# Fitting a minibinder to ATP synthase subunit delta

A protein surface that mixes hydrocarbon with polar groups poses a problem of balance: a binder must cover the oily parts without depriving the polar ones of partners. Here that surface was a largely helical site on ATP synthase subunit delta from Alkalibacter.

Target sequence: MSLVGRKYSQALLEVAKEKGKTDEIYNQFKSIIEALDSNEKMWEILMLPSIEADEKKTIFENLFKGKIDGYLYSFLMISVDKNRVADLKNIFESFKDLYFVENNMVEATVVSAVALEEKDIKRLKEKLEKKYKKTVIIQSRIDQDIIGGLIVYVGDQIIDGSIRRKIAMIKNDLKEIRLQELGVN

Starting minibinder, 90 residues: MPTITEEERERRRKRRKKRRRIAIIATMVQVILEFRGQGLFSPETTKQSLENLKKMLQELRKTDVDDEEADELIDALIDAIDALIEELSQ

Predicted starting complex, target first:
């Protein structure tokens, strides 16, 4: 995370807090980044050297002017003026981190071989919320290549939801080692 | 390649610019629809945004740039925008 990106994110959060619009600006900024990420062509257009800052501003005006919070709109236009459009995704991630700290929230990414049922997601959320004393936002991802169970990431910490299976595997390995070490044939 | 006159070079530049603007507008339509699907834009905001893009296409259609294929794309995109606006009006 660049130092400049953090300063942009901090400034936006402080304005949002002062105006009582933190949730609105976060949700709008999140939606904007997600929509741009879902459209690779739009990012390609915004990154093209042949498209000048004035044209990038026209794109943002057509998309956002009068249609999102005015402070967020001004922030996006400044990012064009300062040649920071390429940094907007990183700026949002920094803003999201600050917003989560402000609201005592943490994101948990859950990787599973198959889609989880809502009841299992709810149970995992409850367990994580008790453990971390925070509101937990679950993001699900499917990876057919994982070895059974779940992999859970919370902040910088990796929590393997298939810990039971790994413990069982370790217990079996320890049994074999103990028998060999004790000379049991 | 034969020598290209300055007039021919300028015509090619104008055609490329017109086609680029069409592609940008088409991409903006897609992004606006994504905003609607995510709940960022209401049906009315979506309709207003599409109407503004339609106006931009109509002005681009009027430019003195001879490019029949580009004009066909503009017409098709305007037709698509009109259909979307009609659906949103229900």
């Amino acid at each position: 995370m660049s130092l400049v990106g953090r300063k942009y994110s901090q400034a936006l959060l402080e304005v949002a807090k002062e105006k009582g619009k933190t949730d609105e600006i976060y949700n709008q900024f999140k939606s904007i980044i997600e929509a741009l990420d879902s459209n690779e062509k739009m990012w390609e257009i915004l990154m093209l050297p042949s498209i000048e800052a004035d044209e990038k501003k026209t794109i943002f005006e057509n998309l956002f002017k009068g249609k999102i919070d005015g402070y967020l709109y001004s922030f996006l236009m400044i990012s064009v003026d300062k040649n920071r459009v390429a940094d907007l995704k990183n700026i949002f991630e920094s803003f999201k981190d600050l917003y989560f700290v402000e609201n005592n929230m943490v994101e948990a990414t859950v990787v599973s071989a198959v889609a989880l049922e809502e009841k299992d997601i709810k149970r995992l959320k409850e367990k994580l919320e008790k453990k971390y004393k925070k509101t937990v936002i679950i993001q699900s991802r499917i990876d057919q290549d994982i070895i059974g169970g779940l992999i859970v990431y919370v902040g910088d910490q990796i929590i393997d939801g298939s810990i039971r299976r790994k413990i069982a595997m370790i217990k079996n390995d320890l049994k074999e080692i103990r028998l060999q070490e004790l000379g049991v044939n | 390649m034969p020598t290209i006159t300055e007039e021919e070079r300028e015509r090619r530049r104008k055609r490329r610019k017109k086609r680029r603007r069409i592609a940008i507008i088409a991409t903006m339509v897609q992004v606006i629809l994504e905003f609607r699907g995510q709940g960022l834009f209401s049906p009315e905001t979506t309709k207003q945004s599409l109407e503004n893009l339609k106006k931009m296409l109509q002005e681009l259609r009027k430019t003195d740039v001879d490019d029949e294929e580009a004009d066909e794309l503009i017409d098709a995109l305007i037709d698509a925008i009109d259909a979307l606006i009609e659906e949103l009006s229900q």

All structures and binding outcomes below were predicted computationally, and none was measured in an assay. Each step altered the incumbent, the best design up to that point. Residues belong to the binder unless assigned to the target.

## Step 1: Gln38Leu/Ser49Ala

Gln38, on the first helix, rested against target Ser31, while Ser49, on the second, hydrogen-bonded to target Lys67. The pair of substitutions neither helped nor hurt predicted binding, and the starting design remained the incumbent. Leu38 additionally reached target Glu34 and Ala35, and Ala49 touched the lysine without bonding to it. Either the hydrogen bond mattered little or the extra packing offset its loss.

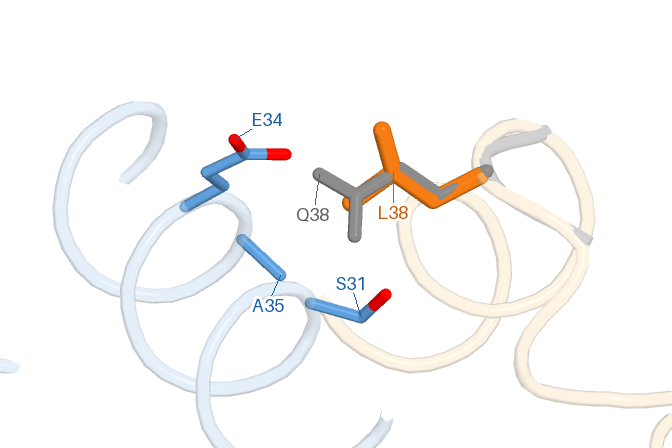
Gln38Leu beside target Ser31, Glu34 and Ala35, with the old side chain gray, the new one orange and target residues blue. Here and below, any dashes link polar atoms that lie close in one sampled model; only those that persist from model to model count as bonds in the text.

## Step 2: Gln38His/Thr45Asp/Ser49Trp

Gln38 lay against target Ser31, and the second helix met target Lys67 through Thr45 and Ser49. According to the model, these substitutions greatly decreased binding. No reliable complex emerged, so crowding by the bulky tryptophan was only one possible explanation.

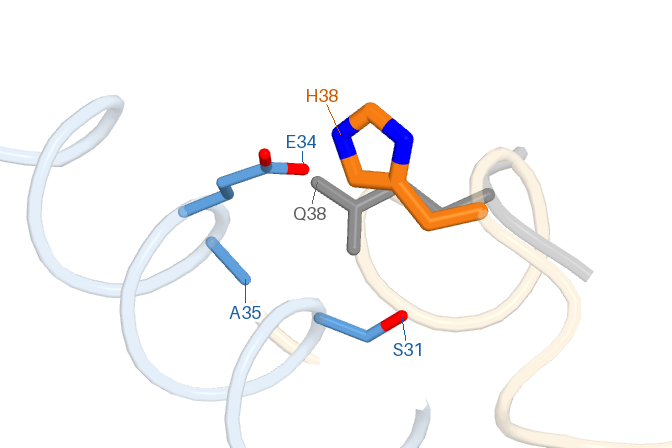
Gln38His, overlaid on the earlier pose, near target Ser31, Glu34 and Ala35.

## Step 3: Ile24Val/Gln30Glu/Phe41Ile

Ile24 contacted target Ile45 and Ile59, Gln30 hydrogen-bonded to target Asn39, and Phe41, in the loop between the helices, lay against target Lys67. This variant likely fell far below the incumbent as a binder. Its placement was too uncertain to distinguish the effects of a shorter side chain, a new charge and a missing ring.

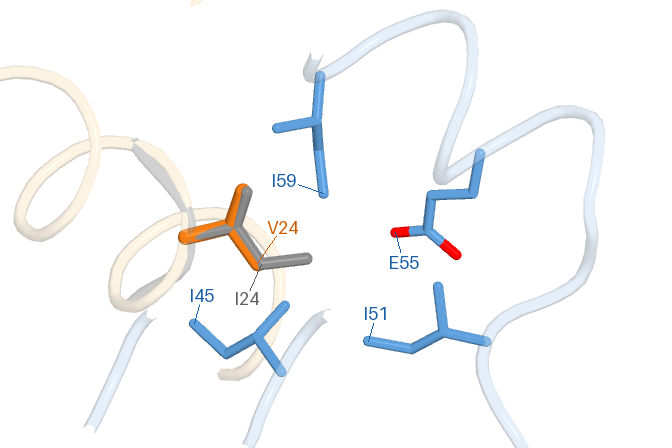
Ile24Val, superimposed on the earlier pose, with target Ile45, Ile51, Glu55 and Ile59.

## Step 4: Phe41Leu/Leu53Ile

Phe41 met target Lys67, whereas Leu53, on the second helix, only grazed target Asn62. The variant was predicted to bind much more weakly and could not be positioned with confidence. An aromatic face can suit both the carbon chain and the charge of lysine, so losing it was a plausible cause, although isoleucine might also have disturbed the helix.

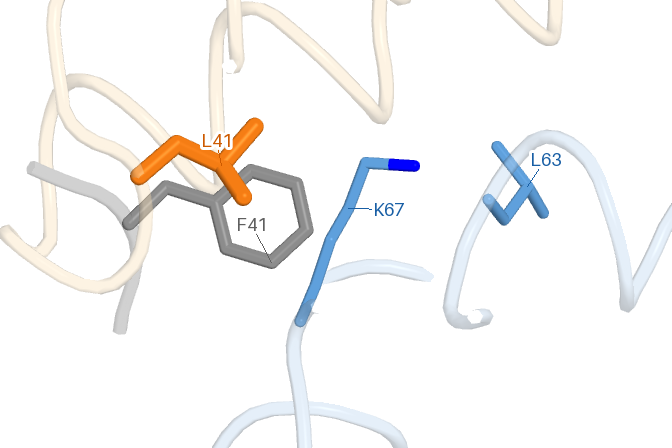
Phe41Leu beside target Leu63 and Lys67.

## Step 5: Val31Glu/Asn52Trp/Met56Gln

Val31, on the first helix, sat among target Asn39, Met42 and Leu63. On the second, Asn52 brushed target Lys67 and Met56 rested on target Asn62. Computed affinity was severely compromised, and no dependable pose resulted. Burying a carboxylate beside methionine and leucine would be costly, though the other substitutions could have contributed.

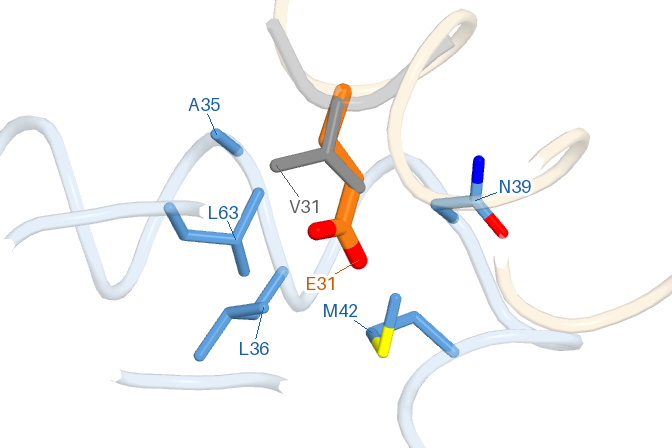
Val31Glu, overlaid on the earlier pose, among target Ala35, Leu36, Asn39, Met42 and Leu63.

## Step 6: Val31Leu/Phe35Thr/Leu53Asn

Beside the Val31 site, Phe35 spanned target Ile32, Ala35, Leu63 and Phe64, while Leu53 scarcely reached target Asn62. The combination hurt predicted binding. Leu31 added contacts with target Ala35 and Leu36, and Asn53 hydrogen-bonded to target Asn62, but Thr35 retained only target Ala35. A small polar residue may have covered this nonpolar patch poorly.

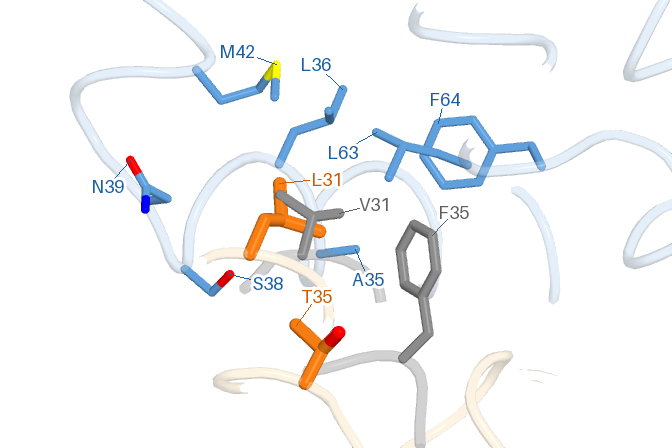
Val31Leu/Phe35Thr with target Ala35, Leu36, Ser38, Asn39, Met42, Leu63 and Phe64.

## Step 7: Lys17Arg/Phe35Leu

Lys17, on the first helix, had no persistent target partner, while Phe35 covered the patch around target Ala35 and Phe64. In the model, these substitutions increased binding, and the variant became the incumbent. Arg17 also lacked a steady partner, and Leu35 held only target Ala35, although Glu34 now reached target Ser38. The contacts did not explain the gain. Leucine may have fitted more easily while keeping the position hydrophobic.

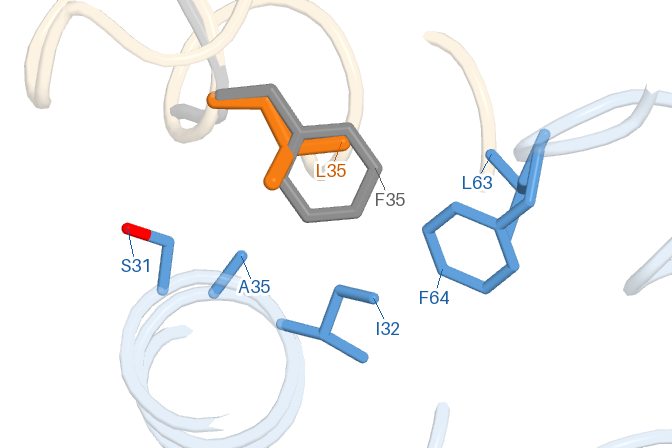
Phe35Leu near target Ser31, Ile32, Ala35, Leu63 and Phe64.

## Step 8: Met28Glu/Leu35Met

Met28, on the first helix, lay across target Ile59, Asn62 and Leu63, and Leu35 touched target Ala35. With both replaced, the design likely stood below the incumbent as a binder. Glu28 kept its neighbors and hydrogen-bonded to target Asn62, while Met35 extended to target Leu63 and Phe64. These additions perhaps failed to repay the cost of stripping water from a charge.

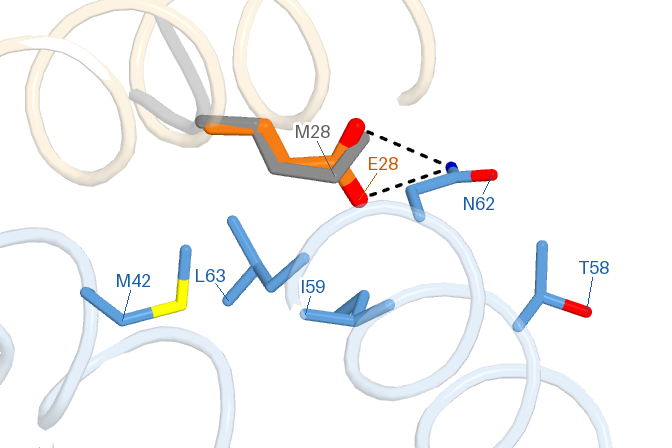
Met28Glu with target Met42, Thr58, Ile59, Asn62 and Leu63.

## Step 9: Gln30Arg/Val31Leu/Leu35His

Gln30 hydrogen-bonded to target Asn39, Val31 contacted target Leu36, Met42 and Leu63, and Leu35 met target Ala35. This variant was expected to bind more weakly. Arg30 lost the hydrogen bond, Leu31 added target Ala35, and His35 bonded to target Ser38, while Glu34 lost its packing. As in step 6, Leu31 accompanied a polar residue at 35, and either could have been responsible.

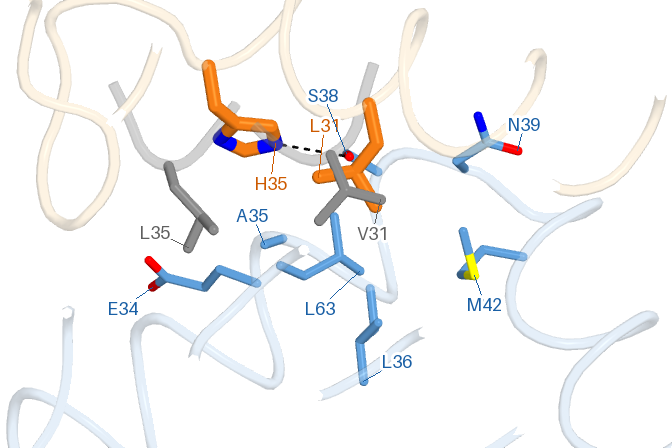
Val31Leu/Leu35His near target Glu34, Ala35, Leu36, Ser38, Asn39, Met42 and Leu63.

## Step 10: Val31Ile/Glu34Lys/Gln38Leu

Val31 touched target Leu36, Met42 and Leu63, Glu34 lay on target Ala35 and Ser38, and Gln38 hydrogen-bonded to target Ser31. Predicted affinity improved, and all three substitutions entered the incumbent. Ile31 contacted target Ala35, Met42 and Leu63, Lys34 kept the same partners, and Leu38 packed against target Ser31 without the hydrogen bond. Isoleucine may have filled the site better while preserving valine's branching, and lysine may have suited the nearby target Glu34, though no salt bridge appeared. No single substitution could be credited.

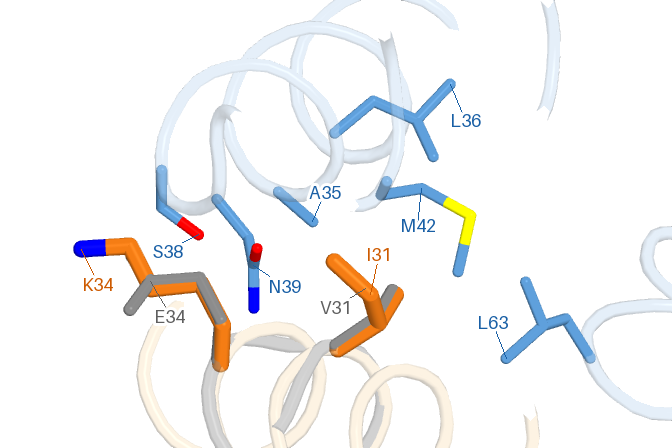
Val31Ile/Glu34Lys with target Ala35, Leu36, Ser38, Asn39, Met42 and Leu63.

## Step 11: Arg20Leu/Thr27Ser/Phe41Tyr

On the first helix, Arg20 touched target Ile51 and formed a salt bridge with target Glu55, and Thr27 contacted target Met42. Phe41 lay against target Lys67. The substitutions made little difference to computed binding, so the incumbent stayed. Leu20 traded the salt bridge for contact with target Leu48, and Ser27 hydrogen-bonded to target Asn39. Tyr41 kept the lysine contact and bonded to the backbone of target Asn62 and Leu63, consistent with a preference for an aromatic ring here.

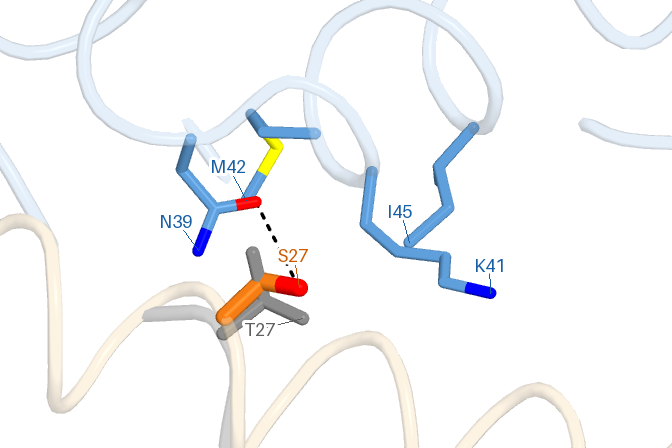
Thr27Ser beside target Asn39, Lys41, Met42 and Ile45.

## Step 12: Met28Arg/Leu40Ile

Met28 covered target Ile59 and Leu63, while Leu40, in the loop, contacted target Gln28 and Ser31. The model indicated a large decrease in binding and gave no trustworthy pose. Together with step 8, this suggested that position 28 accommodated neither charge well, although the loop substitution remained a possible cause.

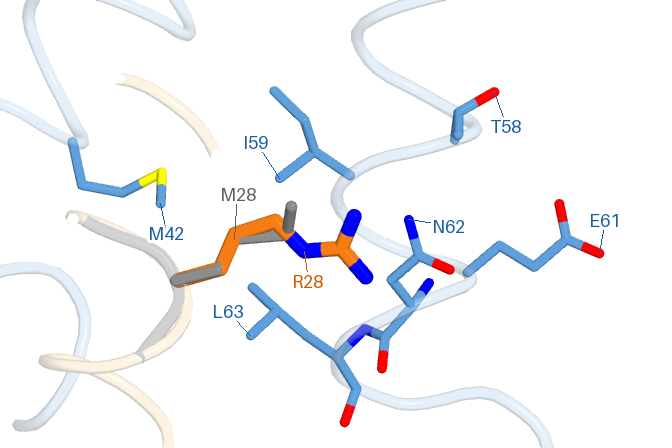
Met28Arg, overlaid on the earlier pose, with target Met42, Thr58, Ile59, Glu61, Asn62 and Leu63.

## Step 13: Ile24Val/Leu40Gln/Phe41Met

Ile24 met target Ile45 and Ile59, Leu40 met target Gln28 and Ser31, and Phe41 met target Lys67. The variant likely bound far less well than the incumbent. Val24 and Met41 retained their partners, and Gln40 exchanged target Gln28 for a hydrogen bond to the backbone of target Lys67. However, Thr45 and Met56 lost their contacts. Removing the ring may have loosened the second helix, though the smaller valine could also have mattered.

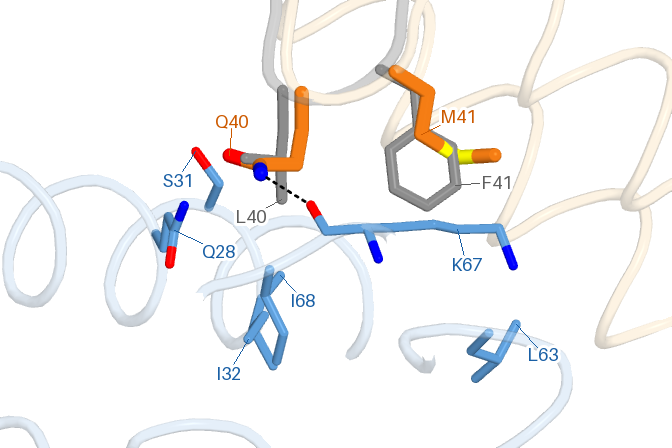
Leu40Gln/Phe41Met near target Gln28, Ser31, Ile32, Leu63, Lys67 and Ile68.

## Step 14: Arg20Leu/Leu40Gln

Arg20 engaged target Ile51 and Glu55, and Leu40 lay against target Gln28 and Ser31. This variant was predicted to bind about as strongly as the incumbent, which was retained. Leu20 still touched target Ile51, and Arg17 took over the salt bridge. Gln40 kept both polar neighbors, making it a less likely cause of the loss in step 13.

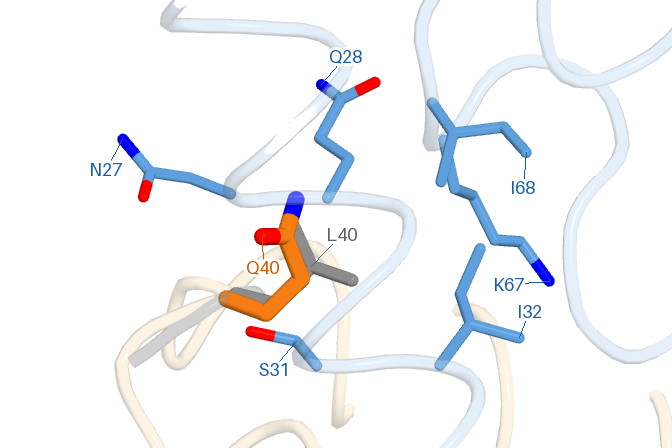
Leu40Gln with target Asn27, Gln28, Ser31, Ile32, Lys67 and Ile68.

## Step 15: Arg20Leu/Met28Gln/Gly37Glu

Arg20 paired with target Glu55, Met28 covered target Ile59 and Leu63, and Gly37, on the first helix, made no lasting target contact. Modelled affinity was roughly conserved, and the incumbent stayed. Leu20 held only target Ile51, and Glu37 found no partner. Gln28 preserved the packing and hydrogen-bonded to target Asn62, as Glu28 had, suggesting that charge rather than polarity was the difficulty at this position.

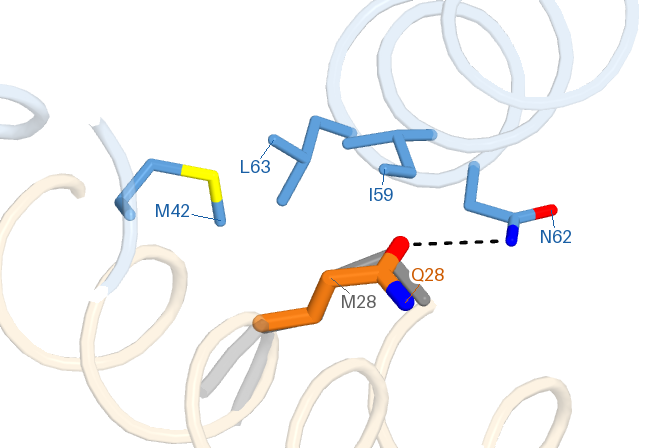
Met28Gln beside target Met42, Ile59, Asn62 and Leu63.

## Step 16: Ile31Glu/Leu38Tyr

Ile31 sat among target Ala35, Met42 and Leu63, and Leu38 rested on target Ser31. These substitutions badly hurt predicted binding. Glu31 hydrogen-bonded to target Asn39 and the backbone of target Leu36, while Tyr38 spread to target Glu34, Ala35 and Ser38. Meanwhile, Gln30 lost its hydrogen bond and Ile32 left target Leu63. Echoing step 5, the new bonds probably could not compensate for a charge among nonpolar residues, though tyrosine's bulk may have contributed.

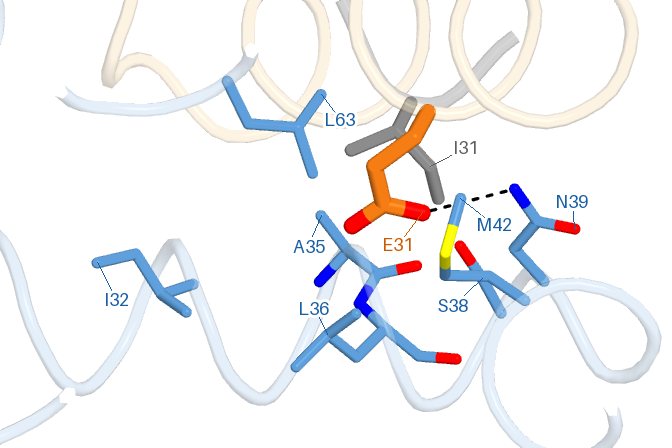
Ile31Glu among target Ile32, Ala35, Leu36, Ser38, Asn39, Met42 and Leu63.

## The resulting design

The best design came from step 10 and carried Lys17Arg/Val31Ile/Glu34Lys/Phe35Leu/Gln38Leu. It had a confidently modelled interface and was predicted to bind far better than the start.

Final sequence: MPTITEEERERRRKRRRKRRRIAIIATMVQIILKLRGLGLFSPETTKQSLENLKKMLQELRKTDVDDEEADELIDALIDAIDALIEELSQ

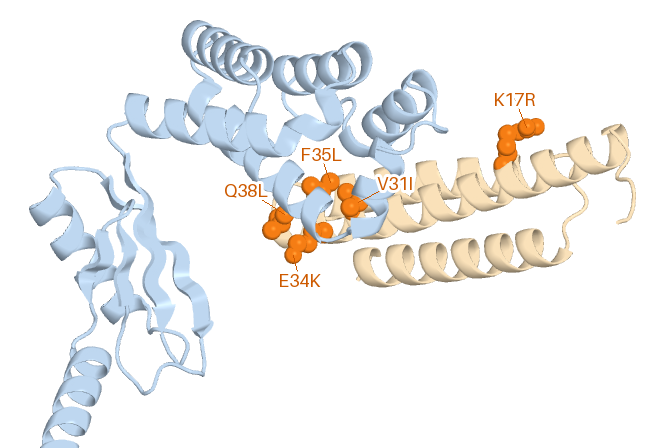
The final complex, with the target pale blue, the binder pale orange and side chains that differ from the start as orange spheres.

## What the target wants from a binder

The predictions favored a hydrophobic face on the first helix: Ile24 against target Ile45 and Ile59, Met28 and Ile32 against target Leu63, Ile31 against target Ala35, Met42 and Leu63, and Leu35 against target Ala35 and Phe64. They also favored an aromatic residue at 41 beside target Lys67. At the margins, the best design had Gln30 and Ser49 hydrogen-bonding to target Asn39 and Lys67, respectively, along with Lys34 and Leu38. Leucine at 20 and glutamine at 28 or 40 appeared tolerable.

Designs fared worse in the model with charges at 28 or 31, leucine at 31, polar residues at 35, rings at 38, valine at 24 or a nonaromatic residue at 41. Because substitutions always came in groups, each of these remained an inference. Overall, the predictions favored well-fitted nonpolar side chains at the center of the site over additional hydrogen bonds.